# Editing a minibinder against a dioxygenase subunit

The target was the small subunit of 2-halobenzoate 1,2-dioxygenase from Pseudomonadota.

Target sequence: MIALKDVAQEVLHKEAVFLDDQRWDDWLALYTPDCEYWAPTWRTEDELTNDPRSQISHVYYASRAGLEDRIVRIRSGKSPASTPMRRTAHVLGPVMLEDGATDSTLAVRATWVTHVFDPRHREQFTFFGSSEYTLRREGEWKISRKMILVKNDYFPAVVDVYCF

Starting binder: MTEDEKRVIELVKKMHPGEFFYFIQHNPQFAKVFAEAVEEVPDPELRKVFRKALKMYSPYDLR

Predicted structure:
């Protein structure tokens, strides 16, 4: 019997490694086609965006198509995010299963730090925060929802999906 | 002007060009206030960069 926490850690570790290694197709395959991908903004010191359709988000996609579009842009050689390509290191912190797991659905919370380096300009910065995932079993366990809480929501550099 | 529109202006005033480029692609519902927000950016060199980004990526009158 595979412990559900081990399942969650494996999916989240794969995401981190695939992003850091620029394995874009492997990374996209971790997501369900109908996934939600959302990074709300801080509206006040204590309150986040709660309606991505009418309020500001860093990013909101209602399906994997948005993530696919970002990768197309990165691969094009014309995006600021890939000219130059950034070097990243995702450091995954505590991973915790949330209540409400079923045979086919897990809720997962994790903390993270991503170091990002622009090798052309020799500039480095760090994002950090927490993320909430819903994993859904469709043969394999995949990400059907990622909500990204960026706690240092000041972005002094070019941003794209590999920062989170 | 709504509270969210006011917040767009305050955020843009503090943005790095890479953040601004990402922001306008992901918040098109606020496109009508982007030009105003850019004009409130204090650094004239940043304003120039942001104006160019709007011209290239805005679907509205700022092309």
């Amino acid at each position: 019997m595979i412990a559900l926490k081990d399942v969650a850690q494996e999916v989240l570790h794969k995401e981190a490694v695939f992003l850091d290694d620029q394995r874009w197709d492997d990374w996209l395959a971790l997501y369900t086609p109908d996934c939600e991908y959302w990074a709300p903004t801080w509206r006040t010191e204590d309150e986040l965006t709660n309606d991505p359709r009418s309020q500001i988000s860093h990013v909101y996609y209602a399906s994997r198509a948005g993530l696919e579009d970002r990768i197309v842009r990165i691969r094009s050689g014309k995006s600021p995010a890939s000219t130059p390509m950034r070097r990243t290191a995702h450091v995954l912190g505590p991973v915790m299963l949330e209540d409400g797991a079923t045979d086919s659905t897990l809720a997962v919370r994790a903390t993270w730090v991503t170091h990002v380096f622009d090798p052309r300009h020799r500039e480095q910065f760090t994002f950090f925060g927490s993320s909430e995932y819903t994993l859904r079993r469709e043969g394999e366990w995949k990400i059907s929802r990622k909500m990204i809480l960026v706690k240092n929501d000041y972005f002094p550099a070019v941003v794209d999906v590999y920062c989170f | 002007m709504t509270e969210d529109e006011k917040r767009v202006i305050e955020l843009v005033k503090k943005m790095h060009p890479g953040e601004f480029f990402y922001f306008i692609q992901h918040n098109p519902q606020f496109a009508k206030v982007f030009a105003e927000a850019v004009e409130e950016v204090p650094d004239p060199e940043l304003r120039k960069v942001f104006r160019k980004a709007l011209k290239m990526y805005s679907p509205y009158d700022l092309r």

All structures and outcomes here came from computed predictions, not from measurements of binding.

## Trial 1

The edit F to S at position 30, in a binder loop, was predicted to be tolerated. Neither version had a reliable placement on the target, so no contact could explain why the ring was dispensable. The starting binder remained the parent sequence, the one on which further edits were made.

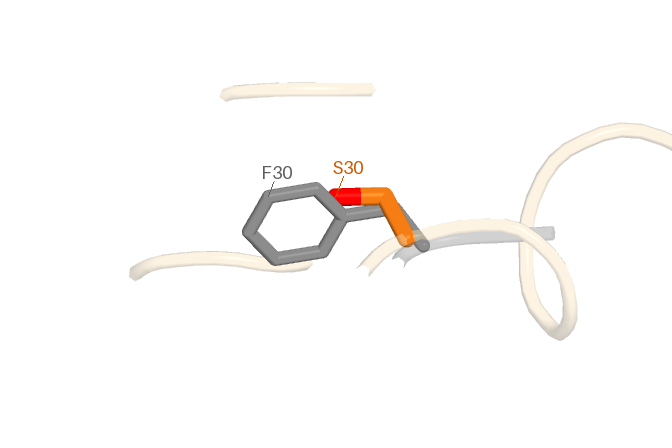
F to S at position 30, with the old binder overlaid on the new pose, the old side chain gray, the new one orange and no target residue (blue elsewhere) close enough to draw. Dashes in these pictures mark polar contacts in a single prediction; only those that persist from model to model count as bonds in the text.

## Trial 2

N to D at position 27 left the modelled interaction essentially unchanged. This loop edit replaced a neutral amide with a negative charge, and the binding mode stayed uncertain. It was not kept.

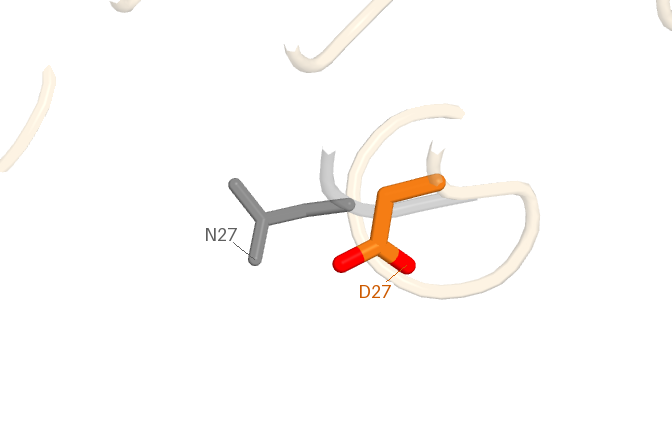
N to D at position 27, overlaid, with no target residue nearby.

## Trial 3

K to F at position 14 and H to Q at position 26 together made the modelled interaction weaker. The first helix lost a charge and the second an imidazole ring. Neither edit could be blamed separately, and both were dropped.

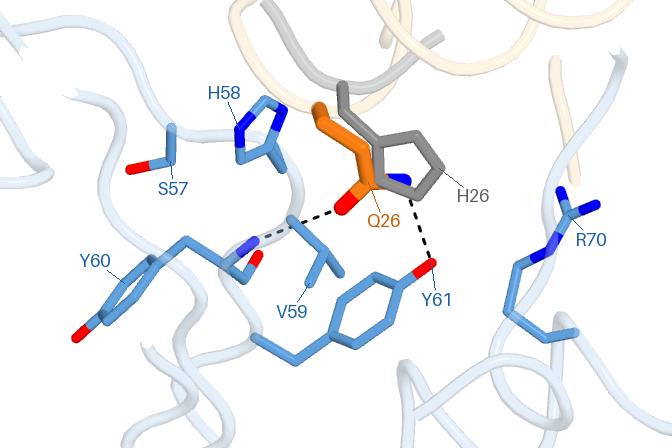
H to Q at position 26, with target S57 through Y61 and R70.

## Trial 4

E to A at position 19, paired with Q to N at position 25, was predicted to be tolerated. Shortening these two side chains in the second helix did not settle the binder's placement, and the parent sequence stayed.

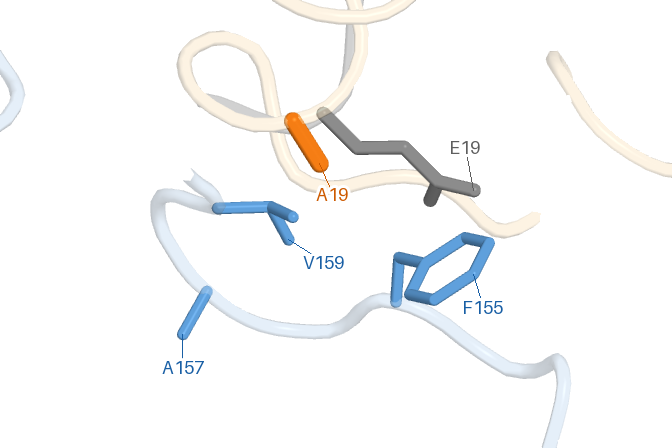
E to A at position 19, with target F155, A157 and V159.

## Trial 5

L to F at position 11 was predicted to be damaging and was discarded. An aromatic ring may have been too bulky for this spot in the first helix, although there was no dependable pose to confirm it.

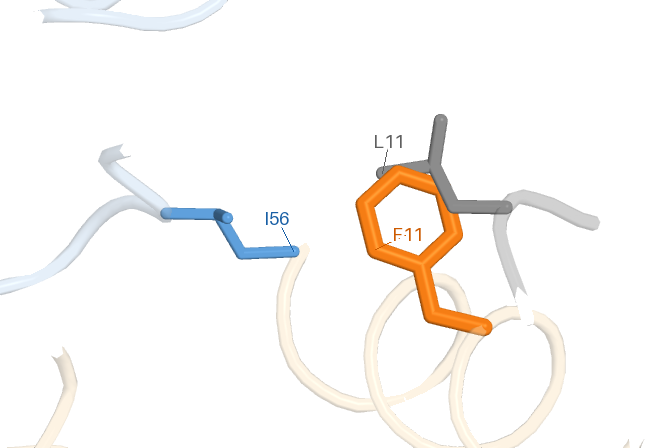
L to F at position 11, with target I56.

## Trial 6

With R to I at position 7 and G to I at position 18, the modelled interaction got weaker. The first and second helices each gained a branched hydrophobic side chain, but no trustworthy contacts explained the loss. Neither edit was retained.

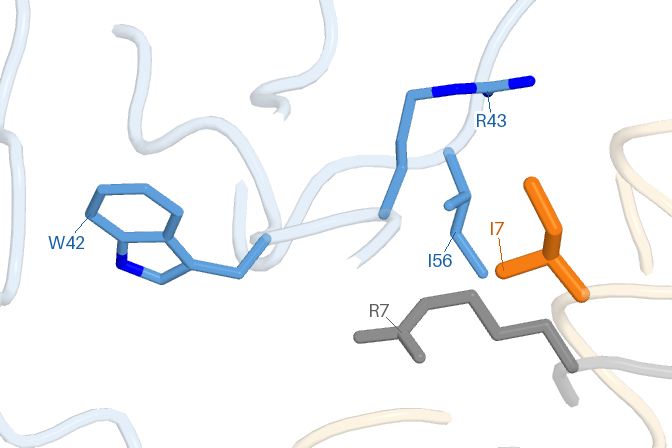
R to I at position 7, with target W42, R43 and I56.

## Trial 7

F to N at position 23 was predicted to be damaging. Asparagine is polar and a poor helix former, so it may have unsettled the second helix. The docking remained uncertain, and the edit was dropped.

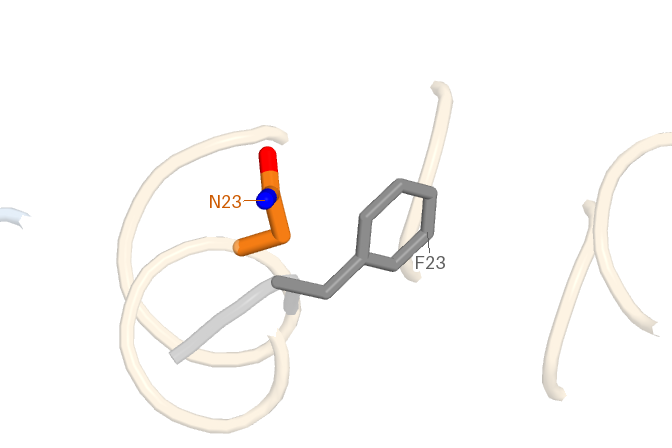
F to N at position 23, overlaid, with no target residue nearby.

## Trial 8

With R to K at position 7 and E to K at position 19, the modelled interaction got stronger, and the binder took up a well-defined pose. The new side chains' contacts did not explain this. K7, in the first helix, lay near the similarly charged target R43, while K19, in the second, had no consistent partner on the target. Both edits entered the parent sequence.

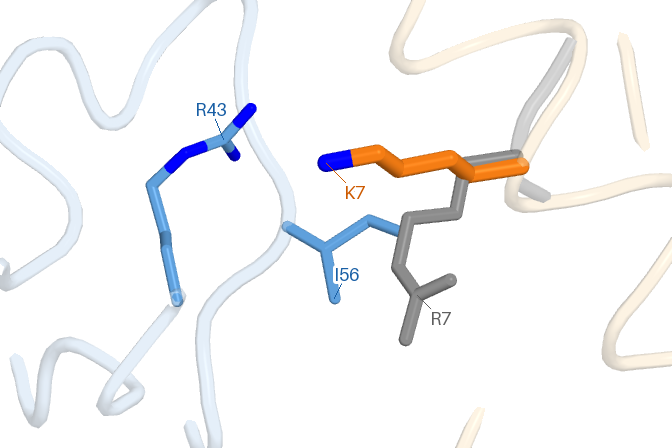
R to K at position 7, overlaid, with target R43 and I56.

## Trial 9

H to N at position 26 and Q to E at position 29 were together predicted to be severely damaging. In the parent sequence, H26 rested against target V59 and hydrogen-bonded to Y61 and the backbone of V159, while its own backbone paired with that of target Y60. The loop residue Q29 lay against target R53 and Y60 and hydrogen-bonded to the backbones of P52 and Q55.

The variant lost its defined pose and was rejected. Asparagine may have been too short to replace histidine, and glutamate cannot donate hydrogen bonds as glutamine does. Either edit, or both, could have caused the loss.

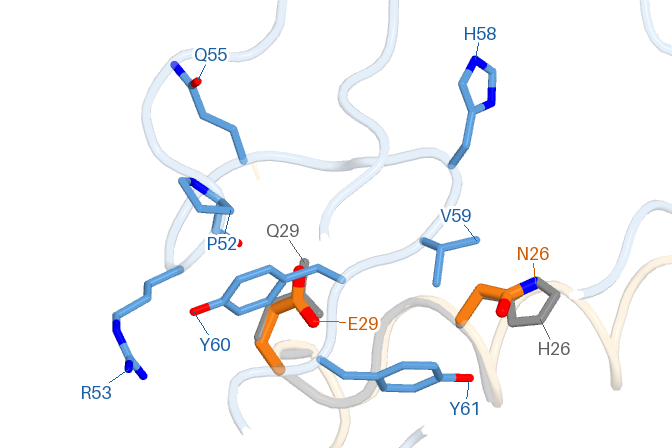
H to N at position 26 and Q to E at position 29, overlaid on the earlier pose, with target P52, R53, Q55 and H58 through Y61.

## Trial 10

K to R at position 7 weakened the modelled interaction and made the placement uncertain again. This reversal showed that K7 mattered, at least alongside K19. Lysine may have been easier to accommodate near target R43, though both side chains are positive. K7 was kept.

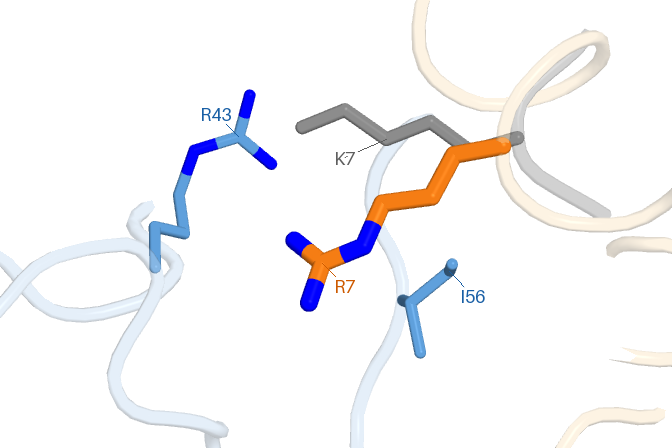
K to R at position 7, with target R43 and I56.

## Trial 11

Q to A at position 25 was predicted to be tolerated. Alanine kept the backbone hydrogen bond to target Y61 but gave up glutamine's hydrogen bonds to R70 and R73 and its packing against R73.

The pose also shifted. Binder Y22 gained contact with target H58 and V159, including a hydrogen bond to the H58 backbone, while binder D4 lost its salt bridge to target R43 and its contacts with Q55 and I56. Gains and losses may have balanced out. The parent sequence kept Q25.

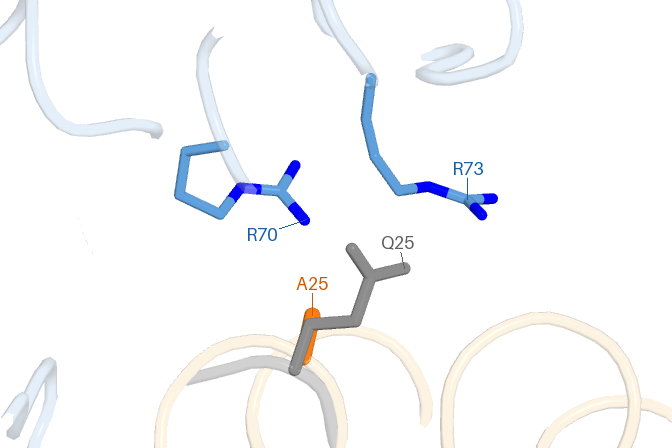
Q to A at position 25, with target R70 and R73.

## Trial 12

F to Y at position 30 made the modelled interaction far weaker. F30 had nestled against target S54, Q55 and I56, whereas the tyrosine variant could not be placed reliably. The added hydroxyl perhaps lacked room or a hydrogen-bond partner against this target loop. The edit was discarded.

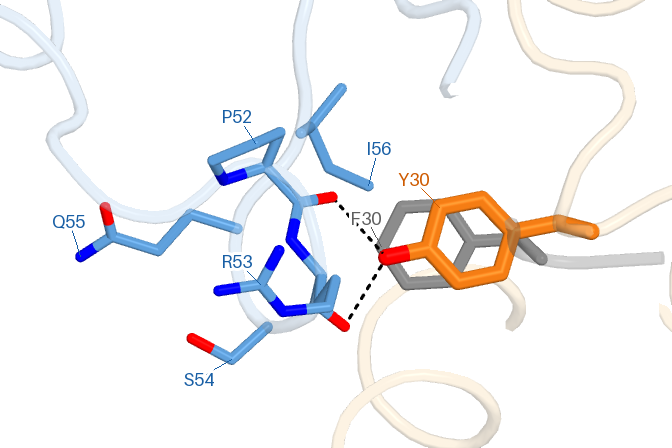
F to Y at position 30, with target P52 through I56.

## Trial 13

F to T at position 23 made the modelled interaction far stronger and was carried forward. Both residues packed against target I56, but the pose moved, with the same gains at binder Y22 and losses at D4 as in trial 11.

Since that exchange had brought no net benefit earlier, it could hardly explain the whole gain. The smaller threonine may have let the second helix seat better, while offering I56 a methyl group that asparagine lacked. Asparagine, however, had been tried in a different parent sequence.

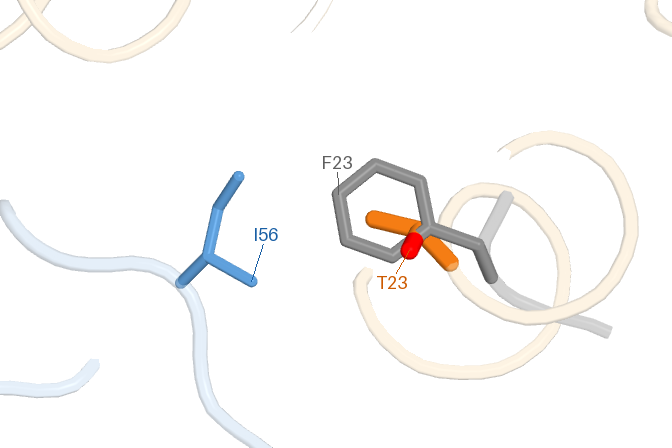
F to T at position 23, with target I56.

## Trial 14

F to L at position 30 was predicted to be advantageous and joined the parent sequence. The ring had touched target R53, S54, Q55 and I56, while leucine touched only S54 and I56. Binder D4 meanwhile gained hydrogen bonds to target S54 and Q55, despite approaching the similarly charged D51.

A compact hydrophobic side chain seemed to suit this loop, consistent with the loss seen for tyrosine. The still smaller serine had made no difference, but that was before the binder had a settled pose.

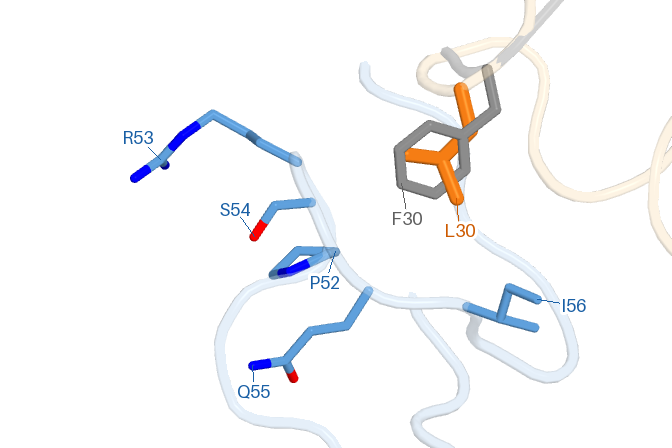
F to L at position 30, with target P52 through I56.

## Trial 15

After L to Q at position 11, the modelled interaction grew stronger, and the edit was kept. Leucine had only grazed target I56, whereas glutamine packed against it. Its longer, flexible chain may have reached I56 while leaving the amide exposed to water, an option unavailable to the phenylalanine of trial 5.

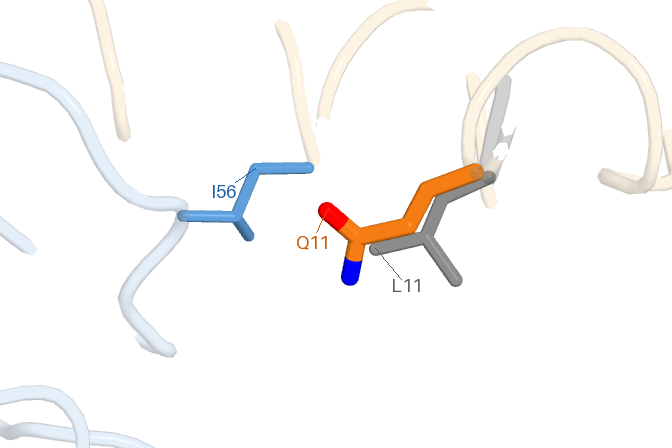
L to Q at position 11, with target I56.

## Trial 16

F to Y at position 21 was predicted to be tolerated. F21, in the second helix, only brushed target R73, and tyrosine made no lasting contact. The hydroxyl probably mattered little at the edge of the interface, and F21 stayed.

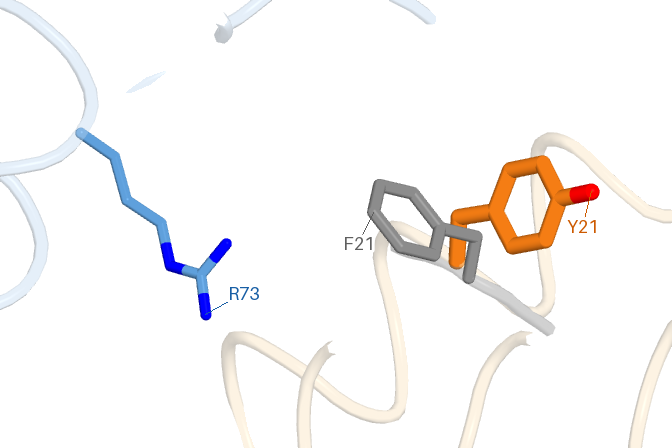
F to Y at position 21, with target R73.

## Trial 17

D to K at position 61 left the modelled interaction about the same. Neither side chain engaged the target consistently from the fourth helix, which likely explained the indifference to charge reversal. The edit was not adopted.

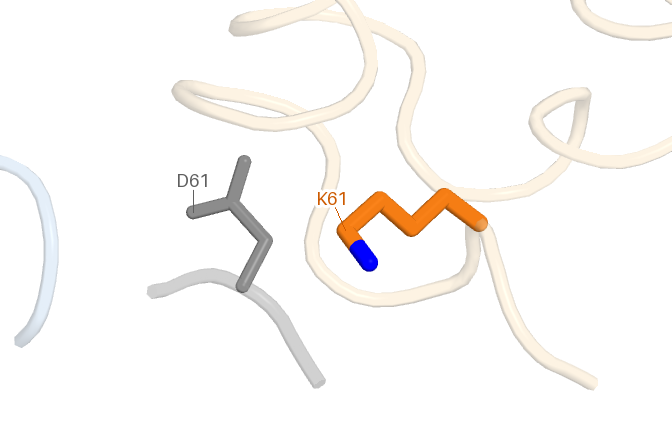
D to K at position 61, overlaid, with no target residue nearby.

## The final design and its interface

The best design carried R to K at position 7, L to Q at position 11, E to K at position 19, F to T at position 23 and F to L at position 30. Its modelled interaction was far stronger than the starting binder's, and its interface was predicted with confidence.

Final binder: MTEDEKKVIEQVKKMHPGKFFYTIQHNPQLAKVFAEAVEEVPDPELRKVFRKALKMYSPYDLR

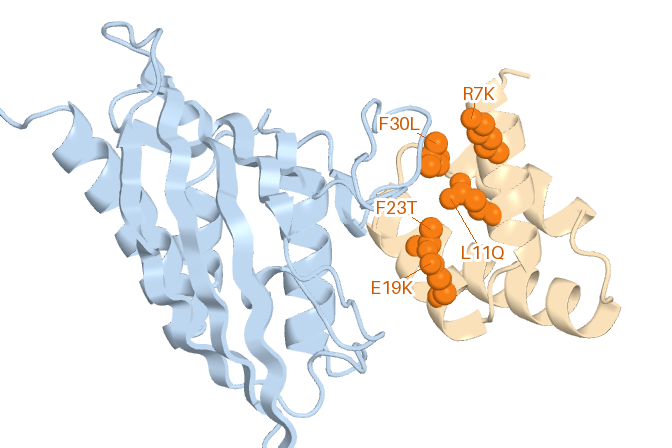
The final complex, with the target pale blue, the binder pale orange and side chains that differ from the start as orange spheres.

The predictions favored a binder that surrounded target I56, here with V8, Q11, T23, N27, L30 and F34. Fit appeared to matter more than bulk: the preferred side chains were small and branched at position 23, aliphatic at 30, and long and polar at 11. Nearby, binder D4 hydrogen-bonded to target S54 and Q55, and lysine was favored over arginine at position 7.

The favored design also made hydrogen bonds to the target's backbone, from binder Y22 to H58, H26 to Y60, N27 to S57 and Q29 to P52. Binder P28 lay against target Y61, while the side chain of Q25 had appeared dispensable. The predictions argued against replacing H26 and Q29 together, against asparagine at position 23, and against aromatic rings at positions 11, 23 and 30, especially tyrosine at 30.